# Editing a nanobody against a DUF2513 domain-containing protein

The target is a DUF2513 domain-containing protein: MELKYELIRQVLLVVESKKDLRNFLDLEDIYVDIDSDRYSKDDVAYTLLKSRDAGLIDAQPIKGTELSSFMIGHLTFTGHEFLNSVADDTVWEETKSKASKLKSVTLPVLQQLAVSIMNKQLGLE

The starting nanobody, numbered sequentially along its chain, is: EVQLVESGGGLVQAGGSLRLSCVASGIDIDDRNIAWYRQPPGNERDWVATIFLRLKTYADSVKGRFTVSRDNAKNTLYLQMNSLEPEDTATYYCWDNRNKIWGQGTLVTVSS

Folding the sequences together gives this model.
Amino acid sequence: MELKYELIRQVLLVVESKKDLRNFLDLEDIYVDIDSDRYSKDDVAYTLLKSRDAGLIDAQPIKGTELSSFMIGHLTFTGHEFLNSVADDTVWEETKSKASKLKSVTLPVLQQLAVSIMNKQLGLE
Amino acid sequence: EVQLVESGGGLVQAGGSLRLSCVASGIDIDDRNIAWYRQPPGNERDWVATIFLRLKTYADSVKGRFTVSRDNAKNTLYLQMNSLEPEDTATYYCWDNRNKIWGQGTLVTVSS
Repeated sequence: MELKYELIRQVLLVVESKKDLRNFLDLEDIYVDIDSDRYSKDDVAYTLLKSRDAGLIDAQPIKGTELSSFMIGHLTFTGHEFLNSVADDTVWEETKSKASKLKSVTLPVLQQLAVSIMNKQLGLE
Repeated sequence: EVQLVESGGGLVQAGGSLRLSCVASGIDIDDRNIAWYRQPPGNERDWVATIFLRLKTYADSVKGRFTVSRDNAKNTLYLQMNSLEPEDTATYYCWDNRNKIWGQGTLVTVSS
């Protein structure tokens, strides 16, 4: 299962947009708002797992069920920083370009690249 | 009910520009995942661009040439297509992801 960079942005954005719900979100709450013609529920689940592992979202997988594999909270502070950086298309395209030159990049490294590029564009570096 | 109506297609020479419109009714587009797809003659429908909240994404084949935007007051999605190539020839469709609704399509033909 391969991490799909464009899906990361969509998943985090949906979590951010629905964070006012009183209850936790599940996989289906995310899936209905992403490009379901381009991405499967398995793609979304994998992206949620990796985003949680990278500390971007507060989520817990629910073992033993196939219909709802997660109990999803809200973005962490790091998650908000990442999303704000990569929501800018210039930052995002440069981030992907640099990541592709490195061949294989984990999500924490991708997050650090995005923040670094955002800082350079803001003149902070 | 939910309806999407595309317009702005036509015949254009390579290197030219077109602006497509997608007028929505029955939904507000400002918080929806709305996309442009295209179907080249004799081929499957391909994703072109998506707009969702503040996020705009593009297929690699159109990056730098196409721009998606919206006017929430007119409930209209736009696709500005520049530097058109014969390979861009297709019927272009709007897609509302949540309701699984396609528009009728607008034909774009790019001649060499």

All structures and binding effects here are computed rather than measured, so experiments might tell a different story.

## CDR2 and CDR3 side chains

The first mutant changes L to S at position 55, in the binder's CDR2. Binding-wise, it is predicted to be about unchanged. Neither version settles into a reliable position on the target, so there are no contacts to compare, and the starting design remains the current lead.

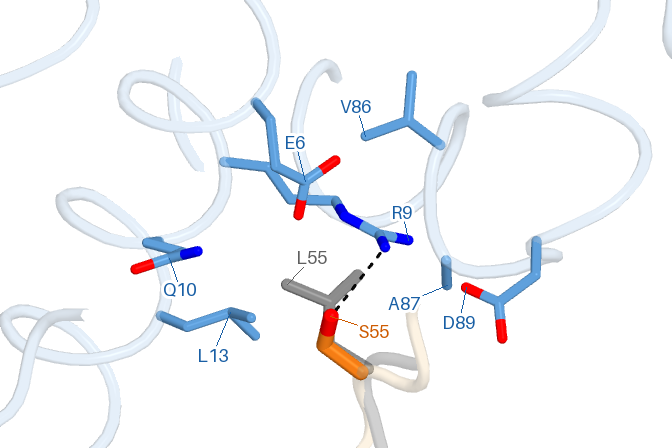
L (gray) to S (orange) at position 55, with target residues including R9, L13 and A87 in blue. Dashes in these pictures mark polar contacts in a single prediction; a bond that most other predictions lack is treated as absent in the text.

The mutant with K to H at position 100, in CDR3, roughly keeps its predicted affinity. Trading a long positive side chain for a mostly neutral ring leaves the placement uncertain, and the edit is dropped.

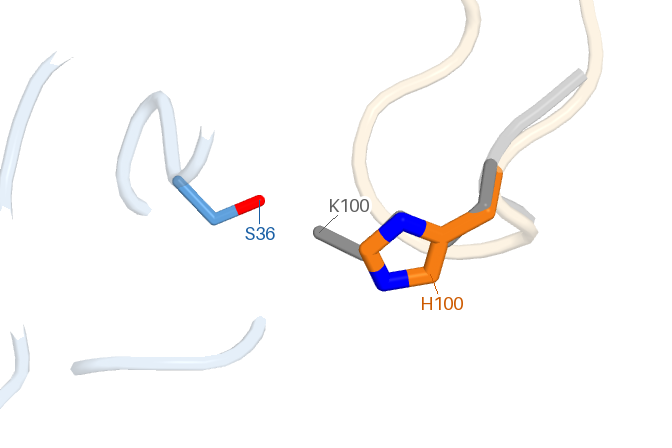
K to H at position 100, with target S36.

Assuming the binder acquires T to I at position 50, in CDR2, the complex is expected to be about as stable as before. The greasier side chain brings no clear binding mode, so T50 stays.

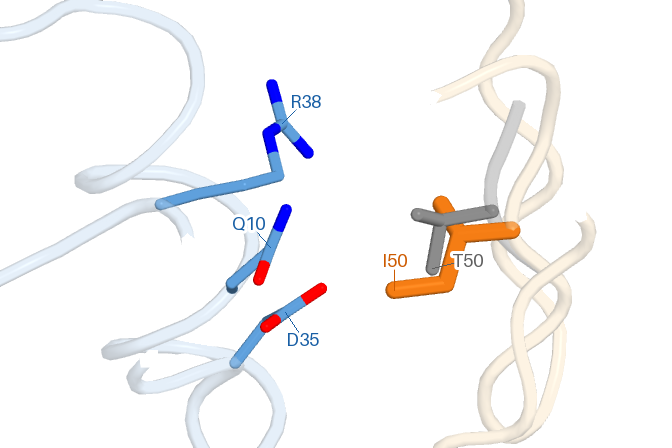
T to I at position 50, with target Q10, D35 and R38.

Once L to K at position 53 is in CDR2, predicted affinity is far higher. The previously unsettled binder now takes up a defined position, with K53 resting against target L13. Lysine's hydrocarbon stem can pack against a leucine while its charged tip stays in water, which may suit a partly exposed site on this acidic target. That contact alone hardly explains so large a gain. This mutant becomes the current lead.

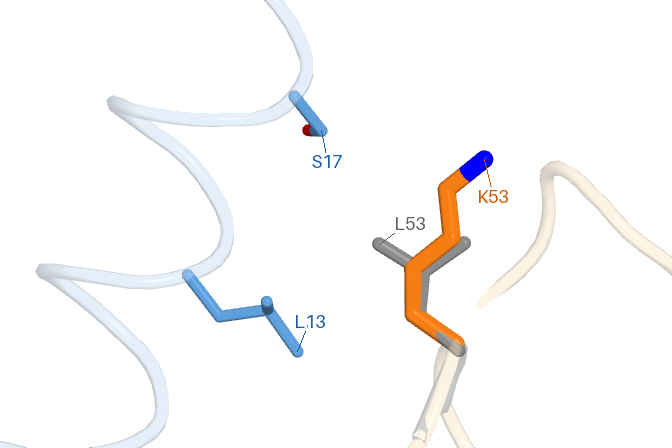
L to K at position 53, with target L13 and S17.

Should the binder also carry K to T at position 56, in CDR2, its affinity is predicted to rise. Both residues only graze target R9 and D89, and binder R54 loses its packing against target A87, so the contacts leave the gain unexplained. The edit is carried forward.

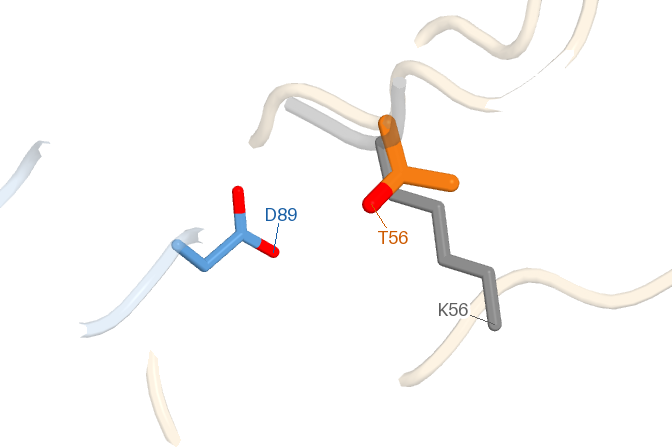
K to T at position 56, with target D89.

## Arginines and polar neighbors in the loops

Consider R to Y at position 54, in CDR2, which greatly worsens modelled binding. In the current lead, R54 forms a salt bridge with target E16 and a hydrogen bond to target N84. With tyrosine, the binder has no dependable placement, plausibly because a neutral ring cannot replace the charge pair. R54 stays.

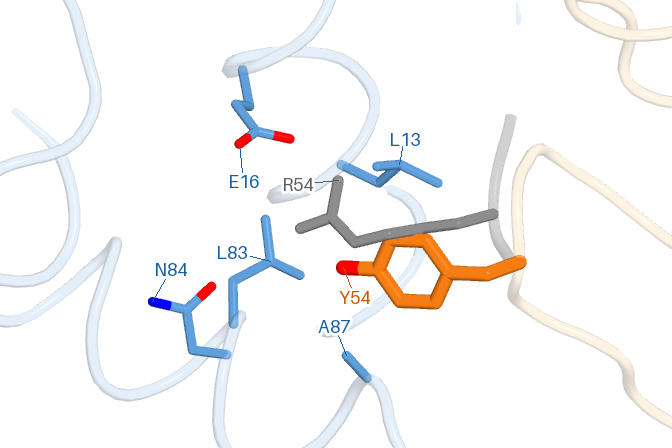
R to Y at position 54, with target residues including E16 and N84.

With R to G at position 98, in CDR3, predicted binding is severely impaired. R98 makes a salt bridge with target D33, despite lying near the positive target K18. Glycine removes the side chain and loosens the backbone, and the binding mode becomes uncertain. The bridge seems worth more than the nearby repulsion costs, and R98 is retained.

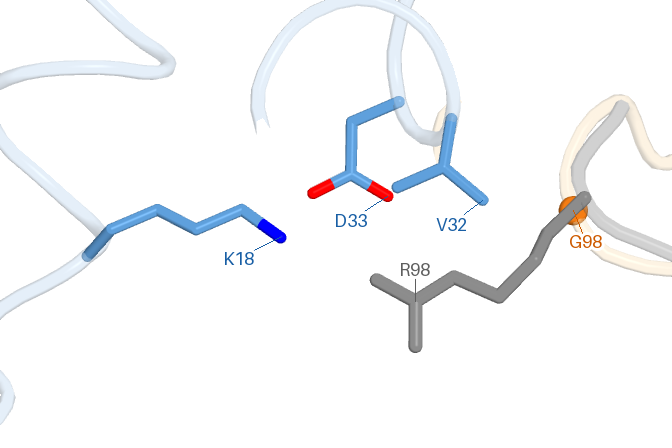
R to G at position 98, with target K18, V32 and D33.

The mutant with R to A at position 54 loses much of its computed affinity. A methyl group cannot reproduce arginine's bonds to target E16 and N84, and the binder again fails to settle. Since both a large and a small neutral residue fare badly, size alone is unlikely to be the issue. The edit is discarded.

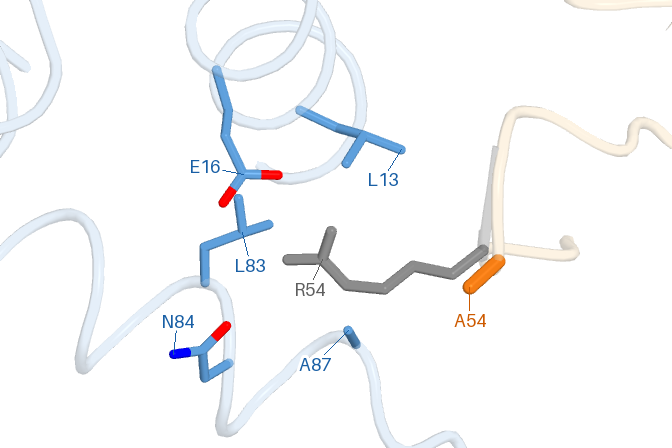
R to A at position 54, laid onto the current lead's pose, with target residues including E16 and N84.

Assuming the binder takes on T to D at position 57, in CDR2, the complex is predicted to be more stable. T57 only brushes target E6, R9 and Q10. D57 forms a salt bridge with target R38 and packs against E6, so the new attraction apparently outweighs having two acids close together.

Elsewhere, binder R54 gains packing against target L83 and A87, as does binder L55 against A87. Packing is lost between binder N33 and target D33, and between binder F52 and target S17. The benefit may thus include a shift in the overall fit. This mutant is now the current lead.

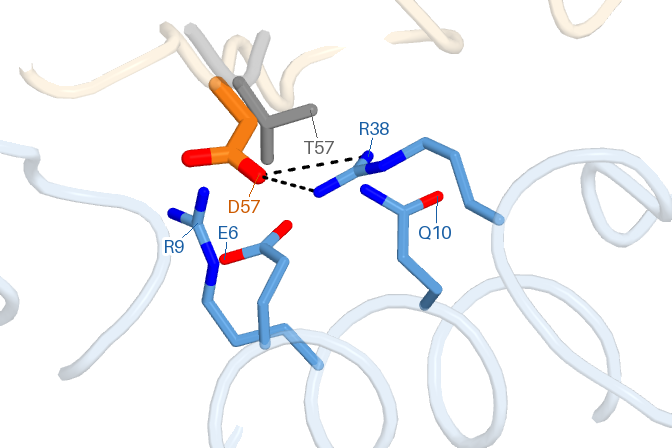
T to D at position 57, with target E6, R9, Q10 and R38.

## CDR2 along the target's helices

Once R to T at position 54 is in the sequence, expected affinity is far lower. Arginine here lies against target L83 and A87 while bonding to E16 and N84. Threonine has neither the reach nor the charge, which probably explains why the binder's position becomes unclear. The current lead stands.

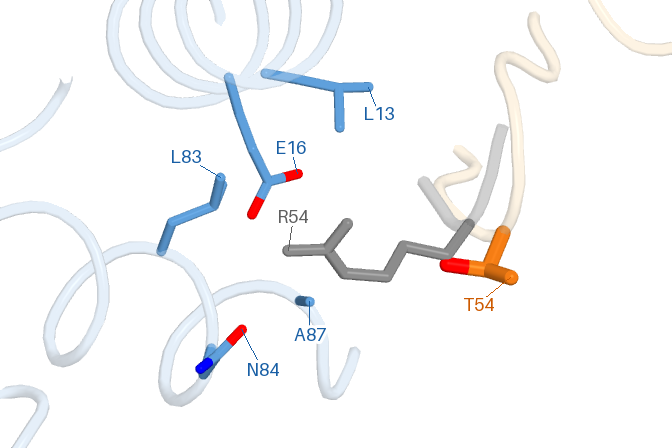
R to T at position 54, laid onto the current lead's pose, with target residues including E16, L83 and A87.

Should the binder carry F to A at position 52, in CDR2, its modelled affinity falls sharply. The phenyl ring sits against target L13, V14 and D33, whereas the alanine mutant finds no convincing fit. Covering the hydrophobic pair L13 and V14 appears to be important, and F52 is kept.

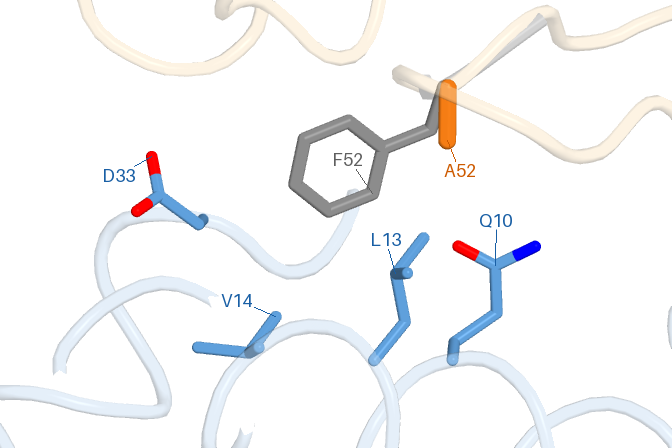
F to A at position 52, laid onto the current lead's pose, with target Q10, L13, V14 and D33.

Consider T to S at position 50, which tends to leave predicted binding alone. Either residue just skims target R38, so threonine's extra methyl group seems to contribute little. The current lead keeps T50.

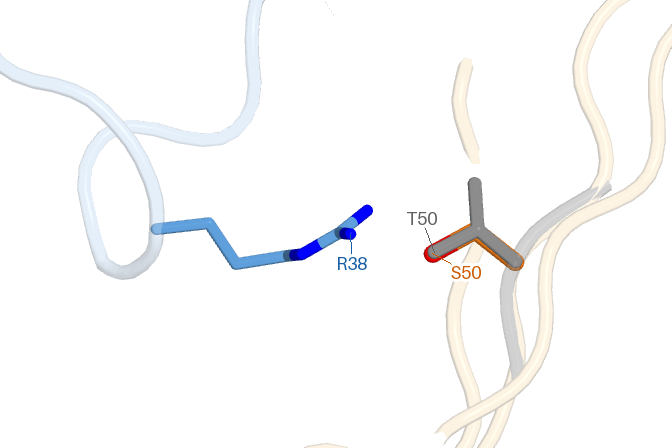
T to S at position 50, with target R38.

Binding-wise, the mutant with L to P at position 55 is predicted to be badly impaired. L55 nestles against target R9, L13 and A87, spanning two helical stretches. With proline, the binder can no longer be placed reliably. Proline restricts the backbone and lacks an amide hydrogen, so it may distort CDR2 as well as disturb the packing. The edit is dropped.

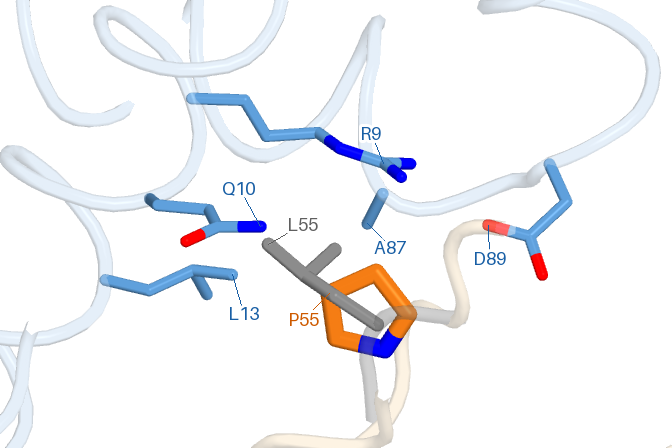
L to P at position 55, with target residues including R9, L13 and A87.

The mutant with T to D at position 56 loses a great deal of predicted affinity. In the current lead, T56 hydrogen bonds to target D89 and, through its backbone, to target R9. Aspartate preserves the backbone bond but replaces the bond to D89 with a meeting of negative charges. That repulsion is the likely cost, with no new salt bridge to offset it as at position 57. T56 stays.

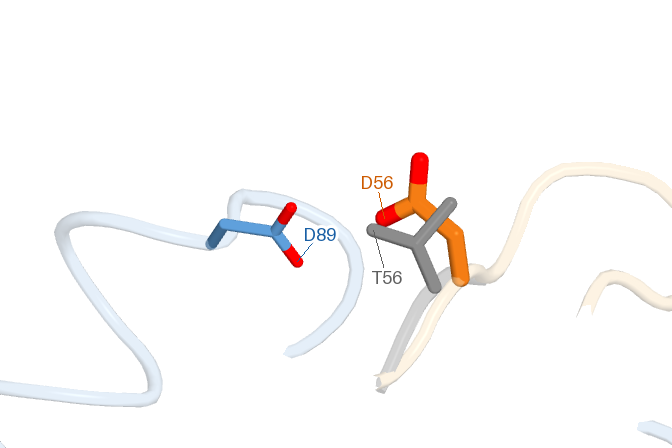
T to D at position 56, with target D89.

## CDR3 and the target's acidic loop

Assuming the binder acquires N to V at position 97, in CDR3, the modelled complex is more stable. N97 hydrogen bonds to the backbone of target V32, I34 and S36 and leans on D35. Valine gives up those bonds and packs along target D33, I34 and D35. A polar group must shed water to bond at an interface, so a compact nonpolar fit may be the better bargain. This mutant becomes the current lead.

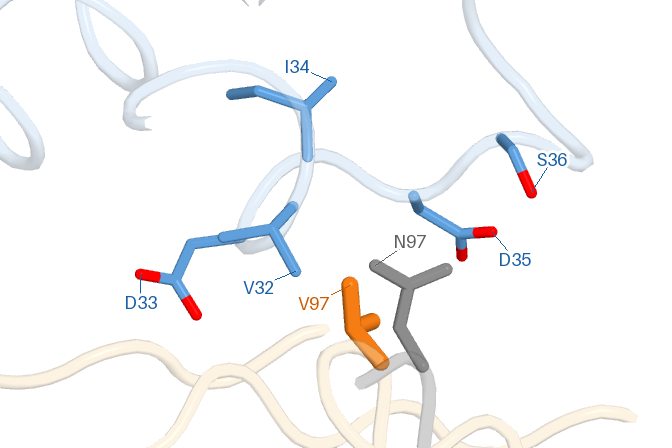
N to V at position 97, with target V32 through S36.

Once V to R at position 97 is in place, computed affinity is much lower. Arginine still packs against target I34 and D35, though no longer D33, and adds salt bridges to target D35 and D37. Meanwhile, binder Y37 switches its hydrogen bond from target D35 to D37, and binder K53 comes away from target S17. The bulky side chain may unsettle the surrounding fit by more than its charge repays. V97 is retained.

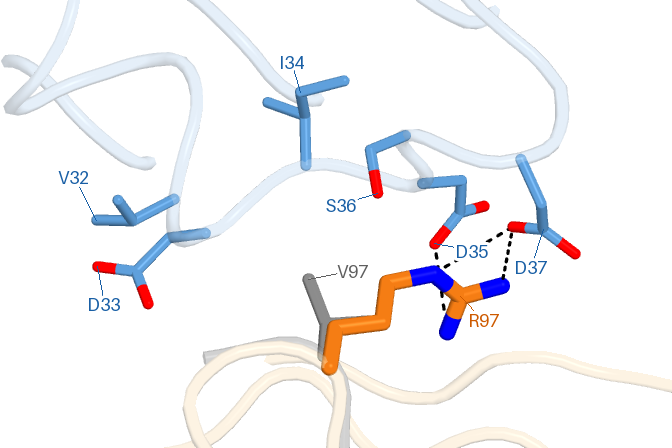
V to R at position 97, with target V32 through D37.

## Around CDR2 and CDR1

Should the binder carry L to V at position 55, its affinity is expected to hold about steady. Valine meets the same target residues, R9, L13 and A87, which suggests that a smaller aliphatic group can do the job. Binder N33 gains a hydrogen bond to target Q10, while binder K53 loses its packing with target S17. The current lead keeps L55.

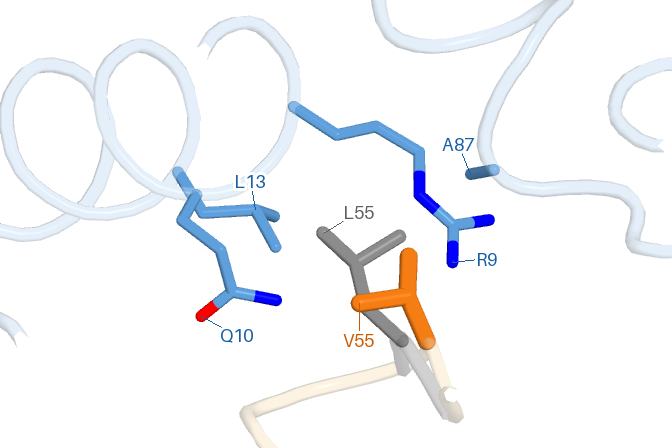
L to V at position 55, with target R9, Q10, L13 and A87.

Consider R to K at position 54, which leaves modelled binding much as it is. Lysine preserves the salt bridge to target E16, the hydrogen bond to N84 and the packing against L83 and A87, and also touches target L13. Set beside tyrosine, alanine and threonine, this points to a need for a long, positively charged side chain. With no clear gain, R54 stays.

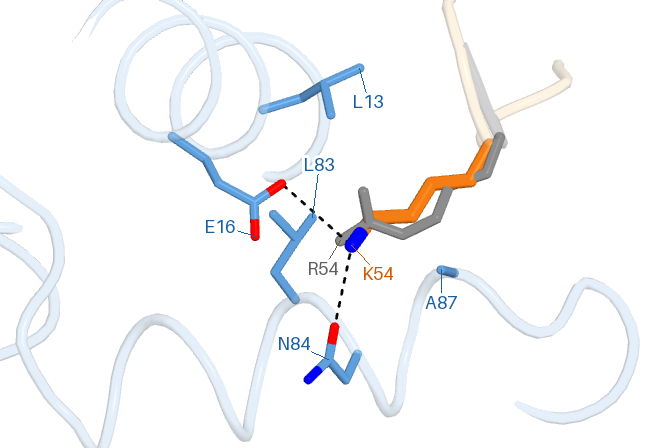
R to K at position 54, with target L13, E16, L83, N84 and A87.

With D to N at position 31, in CDR1, predicted binding is essentially unchanged. Neither residue makes a lasting contact with the target, which is probably why losing the charge matters little. The edit is not adopted.

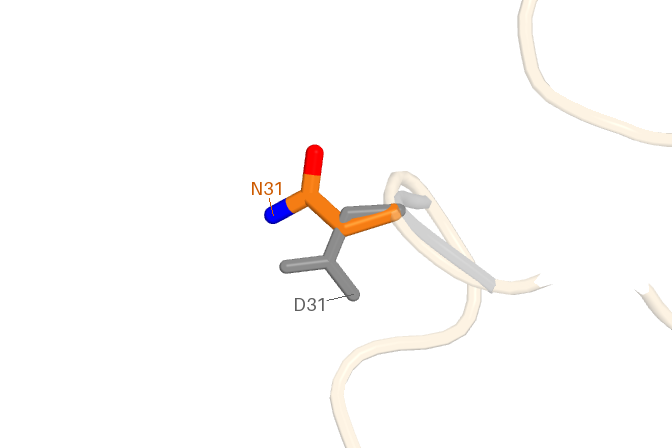
D to N at position 31, with no target residue near enough to draw.

## What this target wants from a binder

The best design is predicted to bind far better than the start, with a well-defined interface. It combines L to K at position 53, K to T at position 56, T to D at position 57 and N to V at position 97.

Its sequence is: EVQLVESGGGLVQAGGSLRLSCVASGIDIDDRNIAWYRQPPGNERDWVATIFKRLTDYADSVKGRFTVSRDNAKNTLYLQMNSLEPEDTATYYCWDVRNKIWGQGTLVTVSS

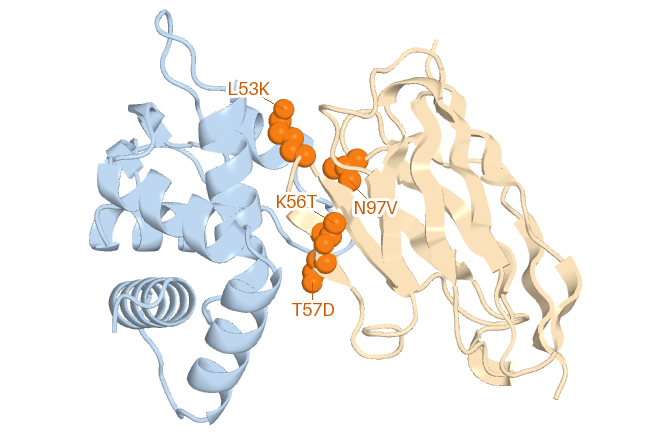
The whole final complex, with the target pale blue, the binder pale orange and the side chains that differ from the start as orange spheres.

The predictions favor a CDR2 that surrounds hydrophobic packing with matched polar groups. Binder F52, K53 and L55 gather around target L13. Position 52 prefers the aromatic ring to alanine, 53 prefers lysine to leucine, and 55 accepts leucine or valine. Position 54 wants arginine or lysine facing target E16, 56 a threonine beside target D89, and 57 an aspartate reaching target R38.

In CDR3, they favor a compact valine at 97 against the acidic loop and an arginine at 98 paired with target D33. Binder N33 and the framework residues Y37, W47 and K63 also touch the target, but their preferences are untested. Positions 31 and 50 tolerate conservative edits.

The predictions argue against neutral residues at 54, proline at 55, an acid at 56 and stripping the side chain from 52 or 98. They also disfavor arginine at 97, where close fit appears to count for more than added salt bridges.